A lone tryptophan sits on a strand of this target, a heavy metal-associated protein from Bacteroidota. Along with a neighboring helix, the loop between them and the protein's N-terminal end, it formed the site for a series of antibody Fv variants. Every structure and outcome described here was computed, and none was measured.

Target sequence: MEKKFRFKTTLKCSGCVSKVTPFLNSLRDVTEWSVDLQHPDKVLTVMLKTGDTHSVKKAFENAGYKVEEFR

Starting Fv: VH: QVQLVQSGAEVKKPGASVKVSCKGSGYDIYYLFIHWVRQAPGQRLEWIGEILPKDGTTKYNQKFKGRVTLTVDISASTAYMELSSLRSEDTAVYYCARLGKRGGGRYFDIWGQGTLVTVSS VL: DVVMTQSPLSLPVTPGEPASISCRSSQSVENSYGRTFLNWYLQKPGQSPQLLIYGASNRASGVPDRFSGSGSGTDFTLKISRVEAEDVGVYYCMQAFQETWTFGQGTKVEIK

Structure prediction before any mutation:
């Protein structure tokens, strides 16, 4: 079943979120996502069908940003 | 401005096929799922399936599997829906729609204007 | 498939008055973390559908705040606090959780 994952991100603003949006939206494993820019770590919350966090990291890298999973 | 523009109305005979186009502009269609939905006269909306232009992968409502084919021409920024072995009950307005996932949901944020397909003998 | 049932199917209203539309799903459209995949669309006369509400209660961009959504599990409600003439059309709920995505029958809102 799908699981919730949270990531610290290097996003700075809504413009940065717009840059990652097409890459995240193209991932079939990502069923929905949101970013809390008010949080100091600019937290990404992602729902994943099979837990493919690697694809989420690649999507951020493709847009020029980094993510680190909360443990 | 982001929009999806569909091909014009079609009249077909039973047993024929129809291919409806959906051209995206104002955004890069490569990354975003396109879904297809139809609405027969006086009936509810009915989901047909989806395609991801990036890799051409599809998912179909089982009701239409075997009769519907979704494709995309990335260079033309255009998605296509082909429905074969048409019957009179396939008479409907066919819509394409773009999937959004941002903000914690799954929803159709942009819709095409619709294409009326009429199947009559 | 998940059956989505709307009520009423026809809703004549007087401008300035509230309207309320119910949507019930035959199965939960909520994931194990409490996230709901229930959307509301408005189809104005002669137009394609447009998104009003996603995730049961989140207004889409540009949607007036007189529209609100609520509910969880299998029971959902769309409310219009003060109906305006431009709000006429058919309102549909849709679930986007289960394998096949499904819509309600629609509720036709019209000015009497």
């Amino acid at each position: 079943m799908e699981k919730k994952f949270r990531f610290k991100t290097t996003l700075k603003c809504s413009g940065c979120v717009s840059k990652v949006t097409p890459f995240l939206n193209s991932l079939r494993d990502v069923t929905e996502w949101s970013v809390d820019l008010q949080h100091p770590d600019k937290v990404l919350t992602v729902m994943l069908k099979t837990g493919d966090t690697h694809s989420v990291k690649k999507a951020f890298e493709n847009a020029g940003y980094k993510v680190e999973e909360f443990r | 401005q982001v929009q999806l523009v569909q091909s014009g109305a079609e009249v077909k005979k039973p047993g024929a096929s129809v291919k409806v186009s959906c051209k995206g502009s104002g955004y890069d269609i490569y990354y975003l799922f396109i879904h297809w939905v139809r609405q027969a006269p006086g009936q509810r909306l009915e989901w047909i399936g989806e395609i991801l232009p990036k890799d051409g992968t599809t998912k179909y409502n089982q009701k239409f599997k075997g009769r519907v084919t979704l494709t995309v021409d990335i260079s033309a920024s255009t998605a296509y829906m082909e429905l074969s072995s048409l019957r009179s009950e396939d008479t409907a307005v066919y819509y394409c729609a773009r999937l959004g996932k941002r903000g914690g949901g799954r929803y159709f944020d942009i819709w095409g204007q619709g294409t009326l397909v009429t199947v009559s003998s | 498939d998940v059956v989505m049932t709307q009520s009423p199917l026809s809703l004549p209203v007087t401008p300035g008055e509230p309207a309320s539309i119910s949507c019930r799903s035959s199965q939960s459209v909520e994931n194990s973390y409490g996230r709901t995949f229930l959307n509301w669309y408005l189809q104005k006369p002669g137009q394609s559908p447009q998104l009003l509400i996603y995730g049961a209660s989140n207004r889409a961009s540009g949607v007036p705040d007189r529209f609100s959504g609520s509910g969880s599990g299998t029971d959902f409600t769309l409310k219009i606090s003060r109906v305006e003439a431009e709000d006429v059309g058919v309102y549909y709920c849709m679930q986007a959780f289960q394998e096949t995505w499904t819509f309600g029958q629609g509720t036709k809102v019209e000015i009497k």

Antibody residues carry H: or L: for the heavy or light chain, target residues have no prefix, and numbering is sequential along each chain. Each trial was built on and compared with the template, meaning the best design so far.

## Trial 1: A lysine in CDR-H2

H:K54Q came out behind the starting design in the prediction. The lysine had hydrogen-bonded to S26, at the end of the target helix. Glutamine can also donate a hydrogen bond but is shorter and uncharged; its placement was too uncertain to show which difference mattered.

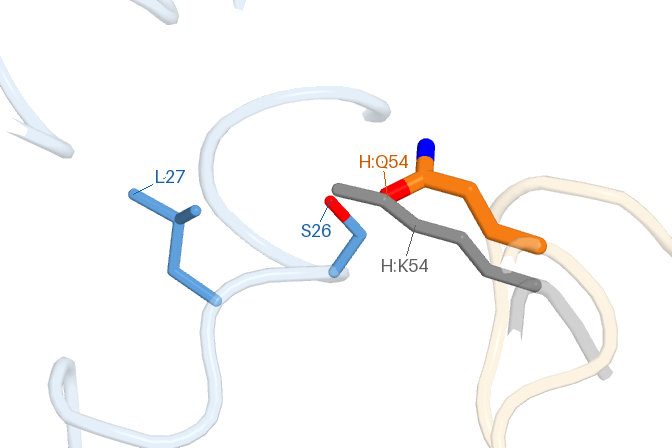
H:K54Q beside S26 and L27, with the old side chain gray, the new one orange and target residues blue. These views use one predicted model apiece and draw its polar contacts as dashes; a bond that most other predictions lack is treated as absent in the text.

## Trial 2: CDR1 of both chains

Together, H:Y31W and L:R35N had a large negative predicted effect. H:Y31 had rested against P22, F23 and S26 and shared a backbone hydrogen bond with S26, while L:R35 had formed a salt bridge with E32. No reliable pose emerged, and the bulkier ring, the lost charge or both could have been responsible.

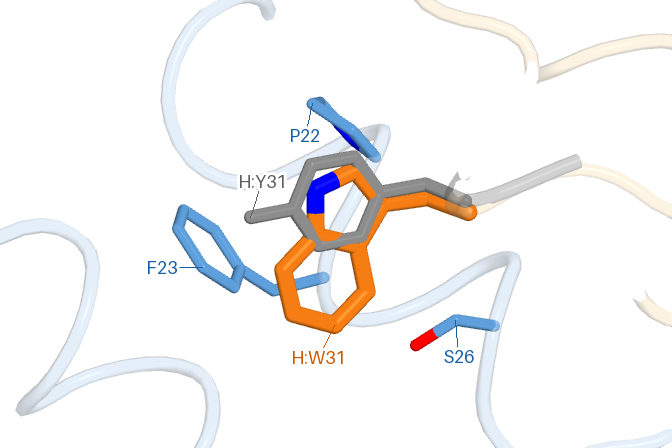
H:Y31W overlaid on the template's pose, near P22, F23 and S26.

## Trial 3: Arginine facing the helix

H:Y31R on its own came out far behind in the prediction. The arginine could not be placed with confidence, but the proline and phenylalanine on this face of the helix plausibly suit a flat tyrosine ring better than a flexible, charged chain.

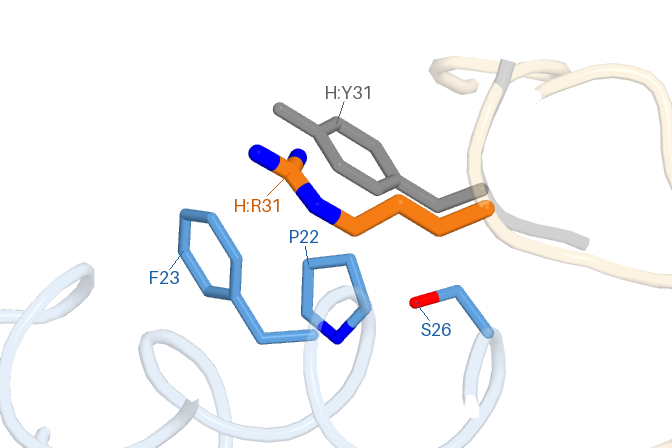
H:Y31R laid onto the template's pose, with P22, F23 and S26.

## Trial 4: Conservative swaps in CDR-H3

The predicted effect of H:L99I with H:R102K was negative. H:L99 had only grazed N25, whereas H:R102 had lain against V17 and the tryptophan, W33. Lysine keeps the charge but lacks arginine's flat guanidinium group, a good partner for aromatic rings. With the new contacts unresolved and the mutations paired, neither could be singled out.

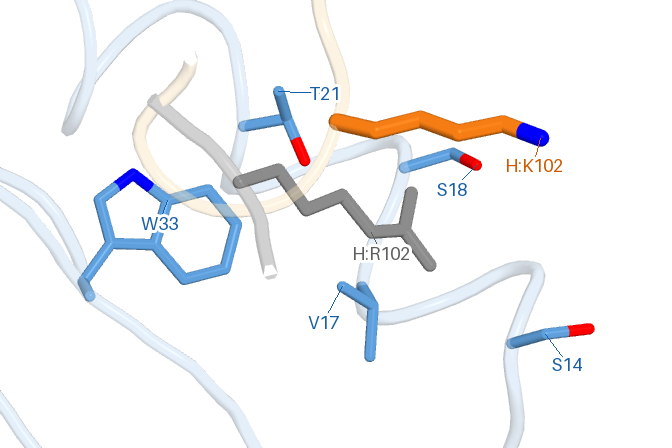
H:R102K among S14, V17, S18, T21 and W33.

## Trial 5: A glycine beside the strand

H:G104V fell behind the template in the prediction. The glycine had made a backbone hydrogen bond with W33. A branched side chain may hinder such a close approach between main chains, though the variant gave no dependable structure to confirm it.

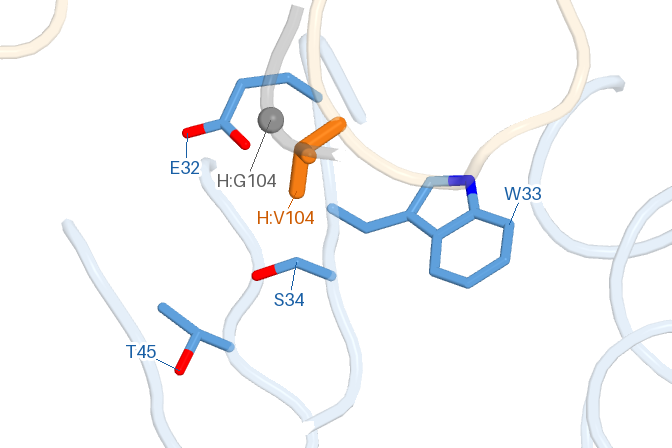
H:G104V superimposed on the template's pose, near E32, W33 and S34.

## Trial 6: Serine at H:102

For H:R102S, the predicted effect was negative. Where the serine settled was unclear, but it is probably too short to cover V17 and W33 as arginine had. This time the setback belonged to position H:102 alone.

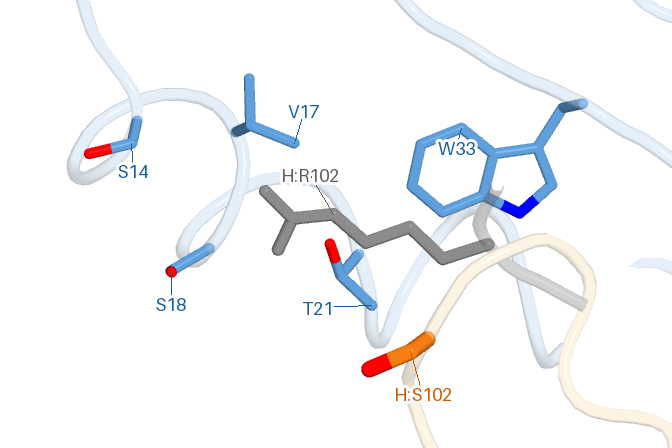
H:R102S with V17, S18, T21 and W33.

## Trial 7: The glutamate opposite R28

H:E50S landed far behind in the prediction. The glutamate had formed a salt bridge with R28, in the loop after the helix. The model found no firm pose for the variant, and a small neutral serine would presumably leave that arginine without its countercharge.

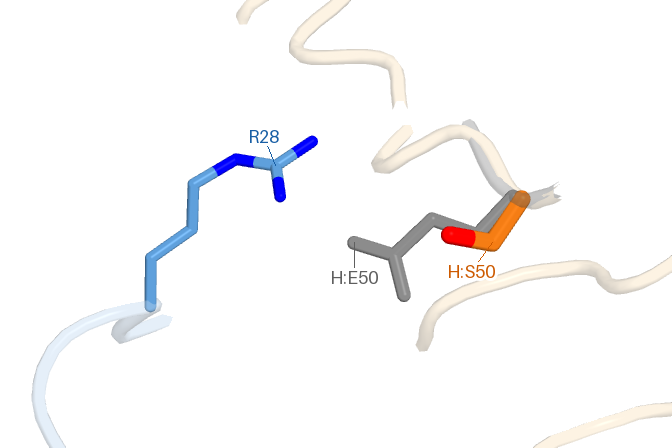
H:E50S placed on the template's pose, opposite R28.

## Trial 8: Leucine at H:101

H:K101L had a negative predicted effect. The lysine had leaned on N25 and hydrogen-bonded to the backbone of N25, L27 and V30. An ammonium group suits the carbonyl oxygens exposed where a helix ends. Leucine, whose position remained uncertain, has no side-chain donor to offer them.

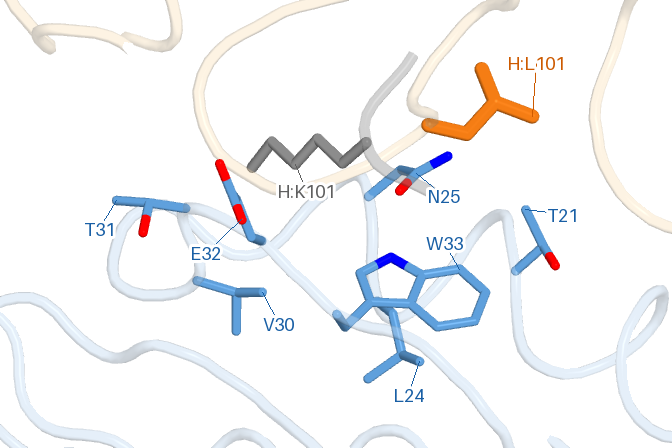
H:K101L surrounded by L24, N25, V30 and W33.

## Trial 9: Arginines in CDR-L1

L:S32R and L:F37R together came out far ahead in the prediction, and both entered the template. L:S32 had hardly reached E2, but L:R32 lay against M1 and hydrogen-bonded to the E2 backbone. L:F37 had simply rested on E32; L:R37 kept that contact, formed salt bridges with E2 and E32, and hydrogen-bonded to T31. Nearby, L:R35 gained contact with M47.

Matching an acidic patch with positive charge is a likely explanation, although neither mutation was tested alone.

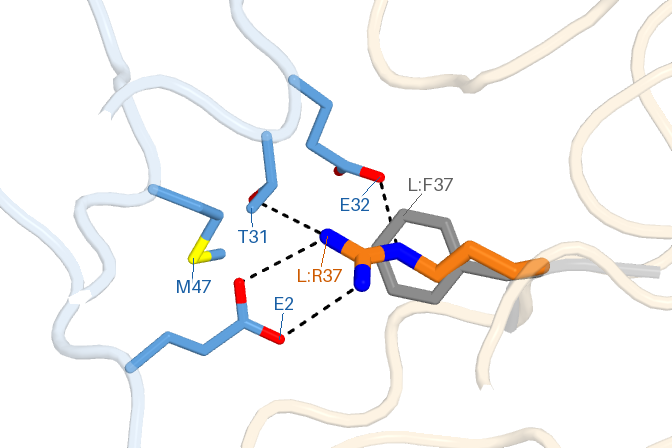
L:F37R with E2, T31, E32 and M47.

## Trial 10: Valine at H:101

On the new template, the predicted effect of H:K101V was strongly negative. Lysine had bonded to the backbone of N25, L27 and V30 and, through its own main chain, to W33. Valine managed only a bond from its backbone to N25. H:Y31 also lost its backbone bond with S26, and H:R102 let go of V17 and S18, suggesting that the lysine helped seat its neighbors.

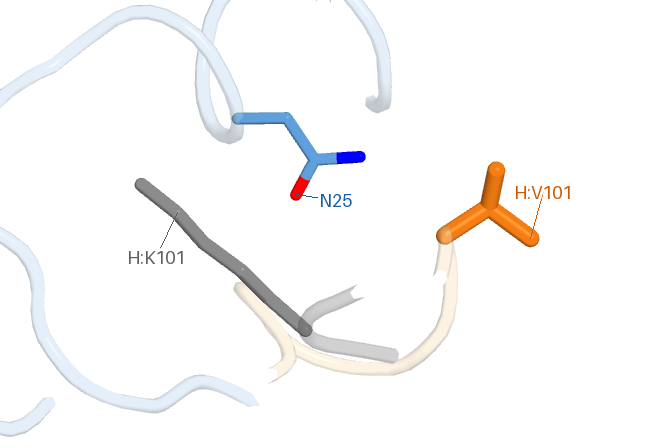
H:K101V near N25, with the template binder laid onto the new pose.

## Trial 11: CDR-H1 and CDR-H3 together

Combining H:Y31H with H:G103L put the design far behind in the prediction. Histidine still touched P22, F23 and S26 but lacked tyrosine's backbone bond to S26. Leucine only brushed W33 and S34, where glycine had bonded to the W33 backbone. H:K101 lost its own bond to W33, and H:R102 lost V17 and S18. CDR-H3 may have shifted, but the cost could not be divided between the mutations.

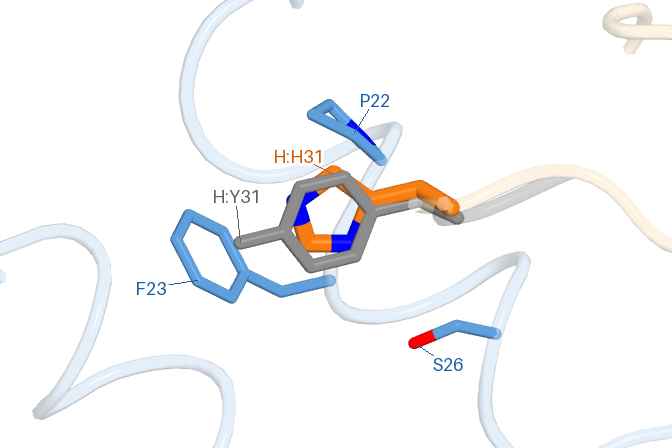
H:Y31H against P22, F23 and S26.

## Trial 12: Leucine at H:101 revisited

Repeated with the light-chain arginines in place, H:K101L came out far behind in the prediction. It again yielded no trustworthy pose. The added CDR-L1 contacts apparently could not make up for lysine's bonds to the end of the helix and the following loop.

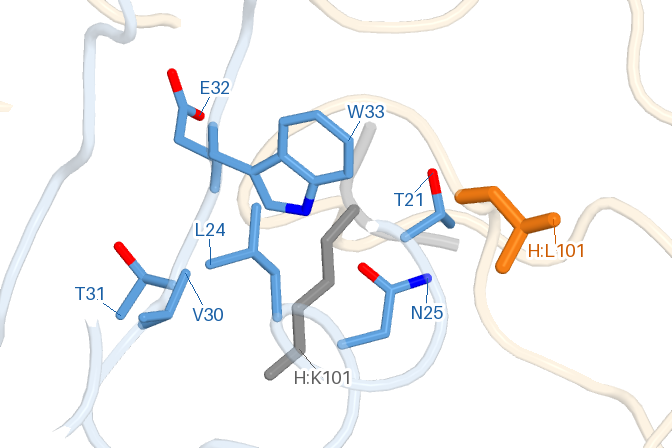
H:K101L overlaid on the template's pose, amid L24, N25, V30 and W33.

## Trial 13: Isoleucine at H:104

The predicted effect of H:G104I was negative. Glycine's backbone bond with W33 gave way to a glancing contact with E32, and H:R102 lost its hydrogen bond to S18. Taken with the earlier valine, this suggested that the loop accommodates branched residues poorly here.

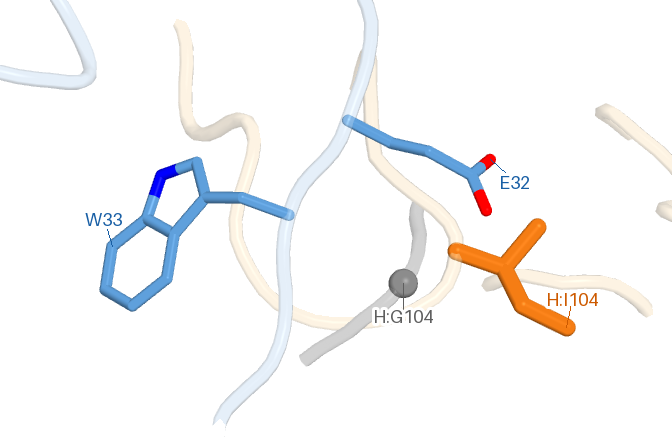
H:G104I next to E32 and W33.

## Trial 14: Histidine at L:31

L:N31H finished behind the template in the prediction. Asparagine had hydrogen-bonded to E2, whereas histidine merely sat against E2 and M47. L:Y33 lost its bond to the K4 backbone and L:R35 its contact with M47, so the larger ring may have displaced its neighbors.

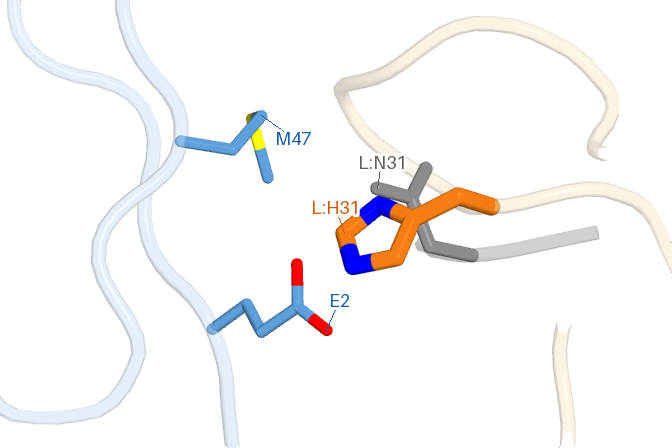
L:N31H beside E2 and M47.

## Trial 15: Isoleucine and tyrosine in CDR-H3

Pairing H:L99I with H:R102Y had a large negative predicted effect. H:L99 had been marginal at N25, while H:R102 had contacted V17 and W33 and hydrogen-bonded to S18. A rigid tyrosine may be unable to do both jobs. However, the variant's geometry was uncertain, and H:L99I was never tested separately.

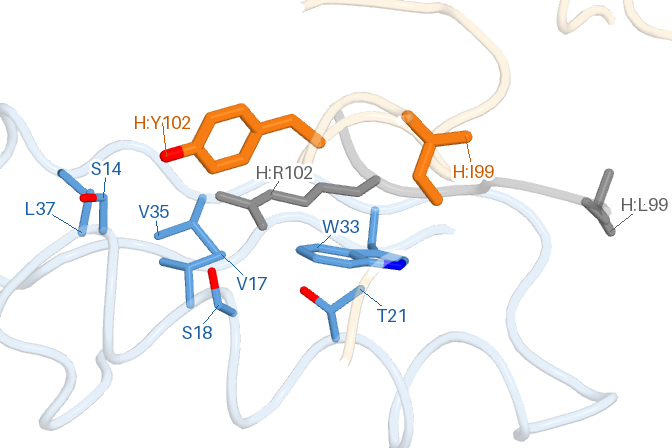
H:R102Y and H:L99I, with target residues including V17, S18, T21 and W33.

## Trial 16: Asparagine at H:100

H:G100N came out ahead in the prediction and was carried forward. Glycine had made no consistent target contact, but asparagine hydrogen-bonded to N25. H:R102 also gained a bond to T21, while L:R32 lost its bond to the E2 backbone. A small amide, able to donate and accept hydrogen bonds, seems well matched to this polar part of the helix.

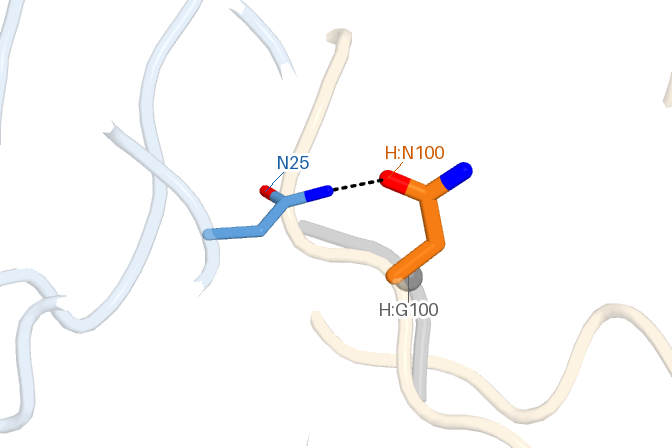
H:G100N beside N25.

## Trial 17: An aspartate in CDR-H1

H:D28S had a positive predicted effect and joined the template. Neither aspartate nor serine touched the target consistently, so direct contacts did not explain the result. Elsewhere, H:F33 gained packing against N25 and S26, and H:K54 against S26, while H:Y31 lost its backbone bond to S26. The heavy chain may have settled differently on the helix.

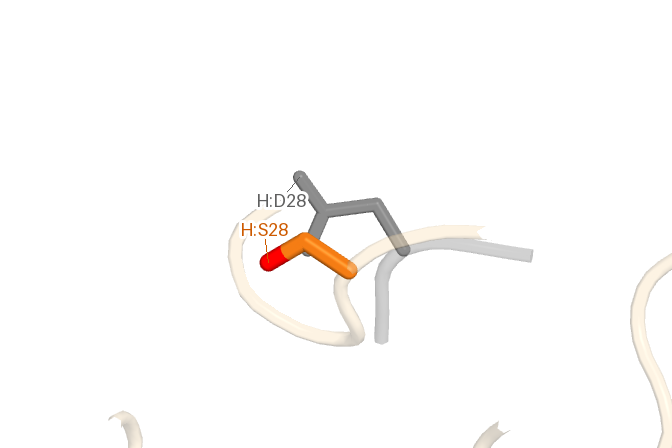
H:D28S, with no target residue near enough to be drawn.

## Trial 18: Tyrosine at H:101

With H:K101Y, the design came out far behind in the prediction. Lysine had been bonded to N25, L27, V30 and W33, and tyrosine could not be reliably positioned. Its bulky ring and neutral hydroxyl were probably a poor substitute for a slender chain with a charged tip.

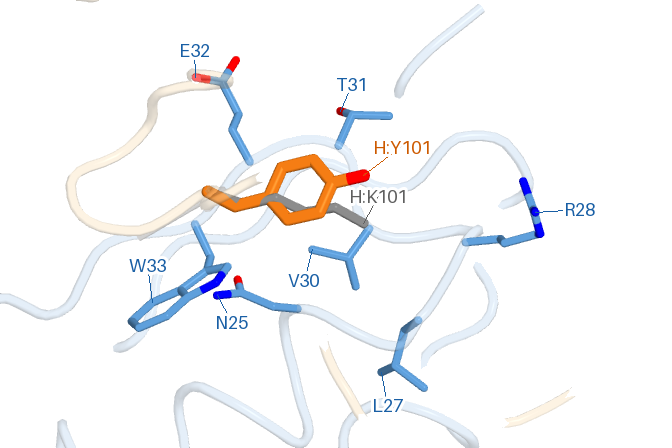
H:K101Y among N25, L27, V30 and W33.

## What the target wants

The best design carried L:S32R, L:F37R, H:G100N and H:D28S. It came out far ahead of the start in the prediction, with a confidently modelled interface.

Final Fv: VH: QVQLVQSGAEVKKPGASVKVSCKGSGYSIYYLFIHWVRQAPGQRLEWIGEILPKDGTTKYNQKFKGRVTLTVDISASTAYMELSSLRSEDTAVYYCARLNKRGGGRYFDIWGQGTLVTVSS VL: DVVMTQSPLSLPVTPGEPASISCRSSQSVENRYGRTRLNWYLQKPGQSPQLLIYGASNRASGVPDRFSGSGSGTDFTLKISRVEAEDVGVYYCMQAFQETWTFGQGTKVEIK

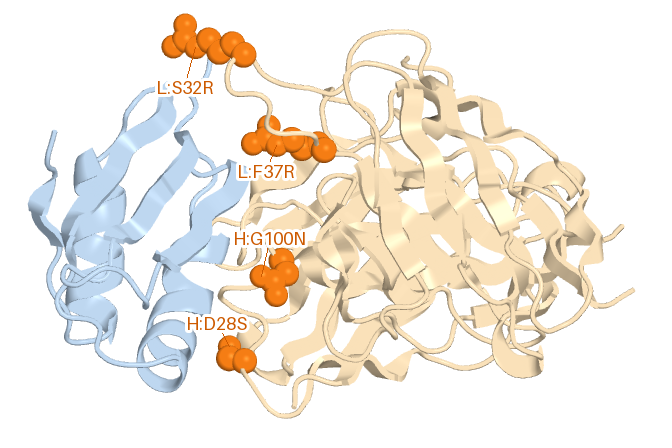
The whole final complex, with the target pale blue, the binder pale orange and side chains that differ from the start as orange spheres.

In CDR-H3, the predictions favored lysine at H:101 for the backbone around the helix end, arginine at H:102 against V17 and W33, and asparagine at H:100 for N25. Glycine suited H:104 alongside W33, and probably H:103, which was changed only in a pair.

Around that core, they favored complementary charges: glutamate at H:50 for R28, and an arginine-rich CDR-L1, with L:R32 at the N-terminus and L:R35 and L:R37 at the acidic patch of E2 and E32. Tyrosine at H:31 covered P22 and F23, while H:K54 and L:N31 supplied hydrogen bonds. Serine was preferred to aspartate at H:28, for reasons that stayed unclear.

The changes to avoid, by these predictions, were hydrophobic or aromatic replacements for H:K101, branched side chains at the glycines beside W33, arginine at H:31, and shortening H:E50 or H:R102 to serine.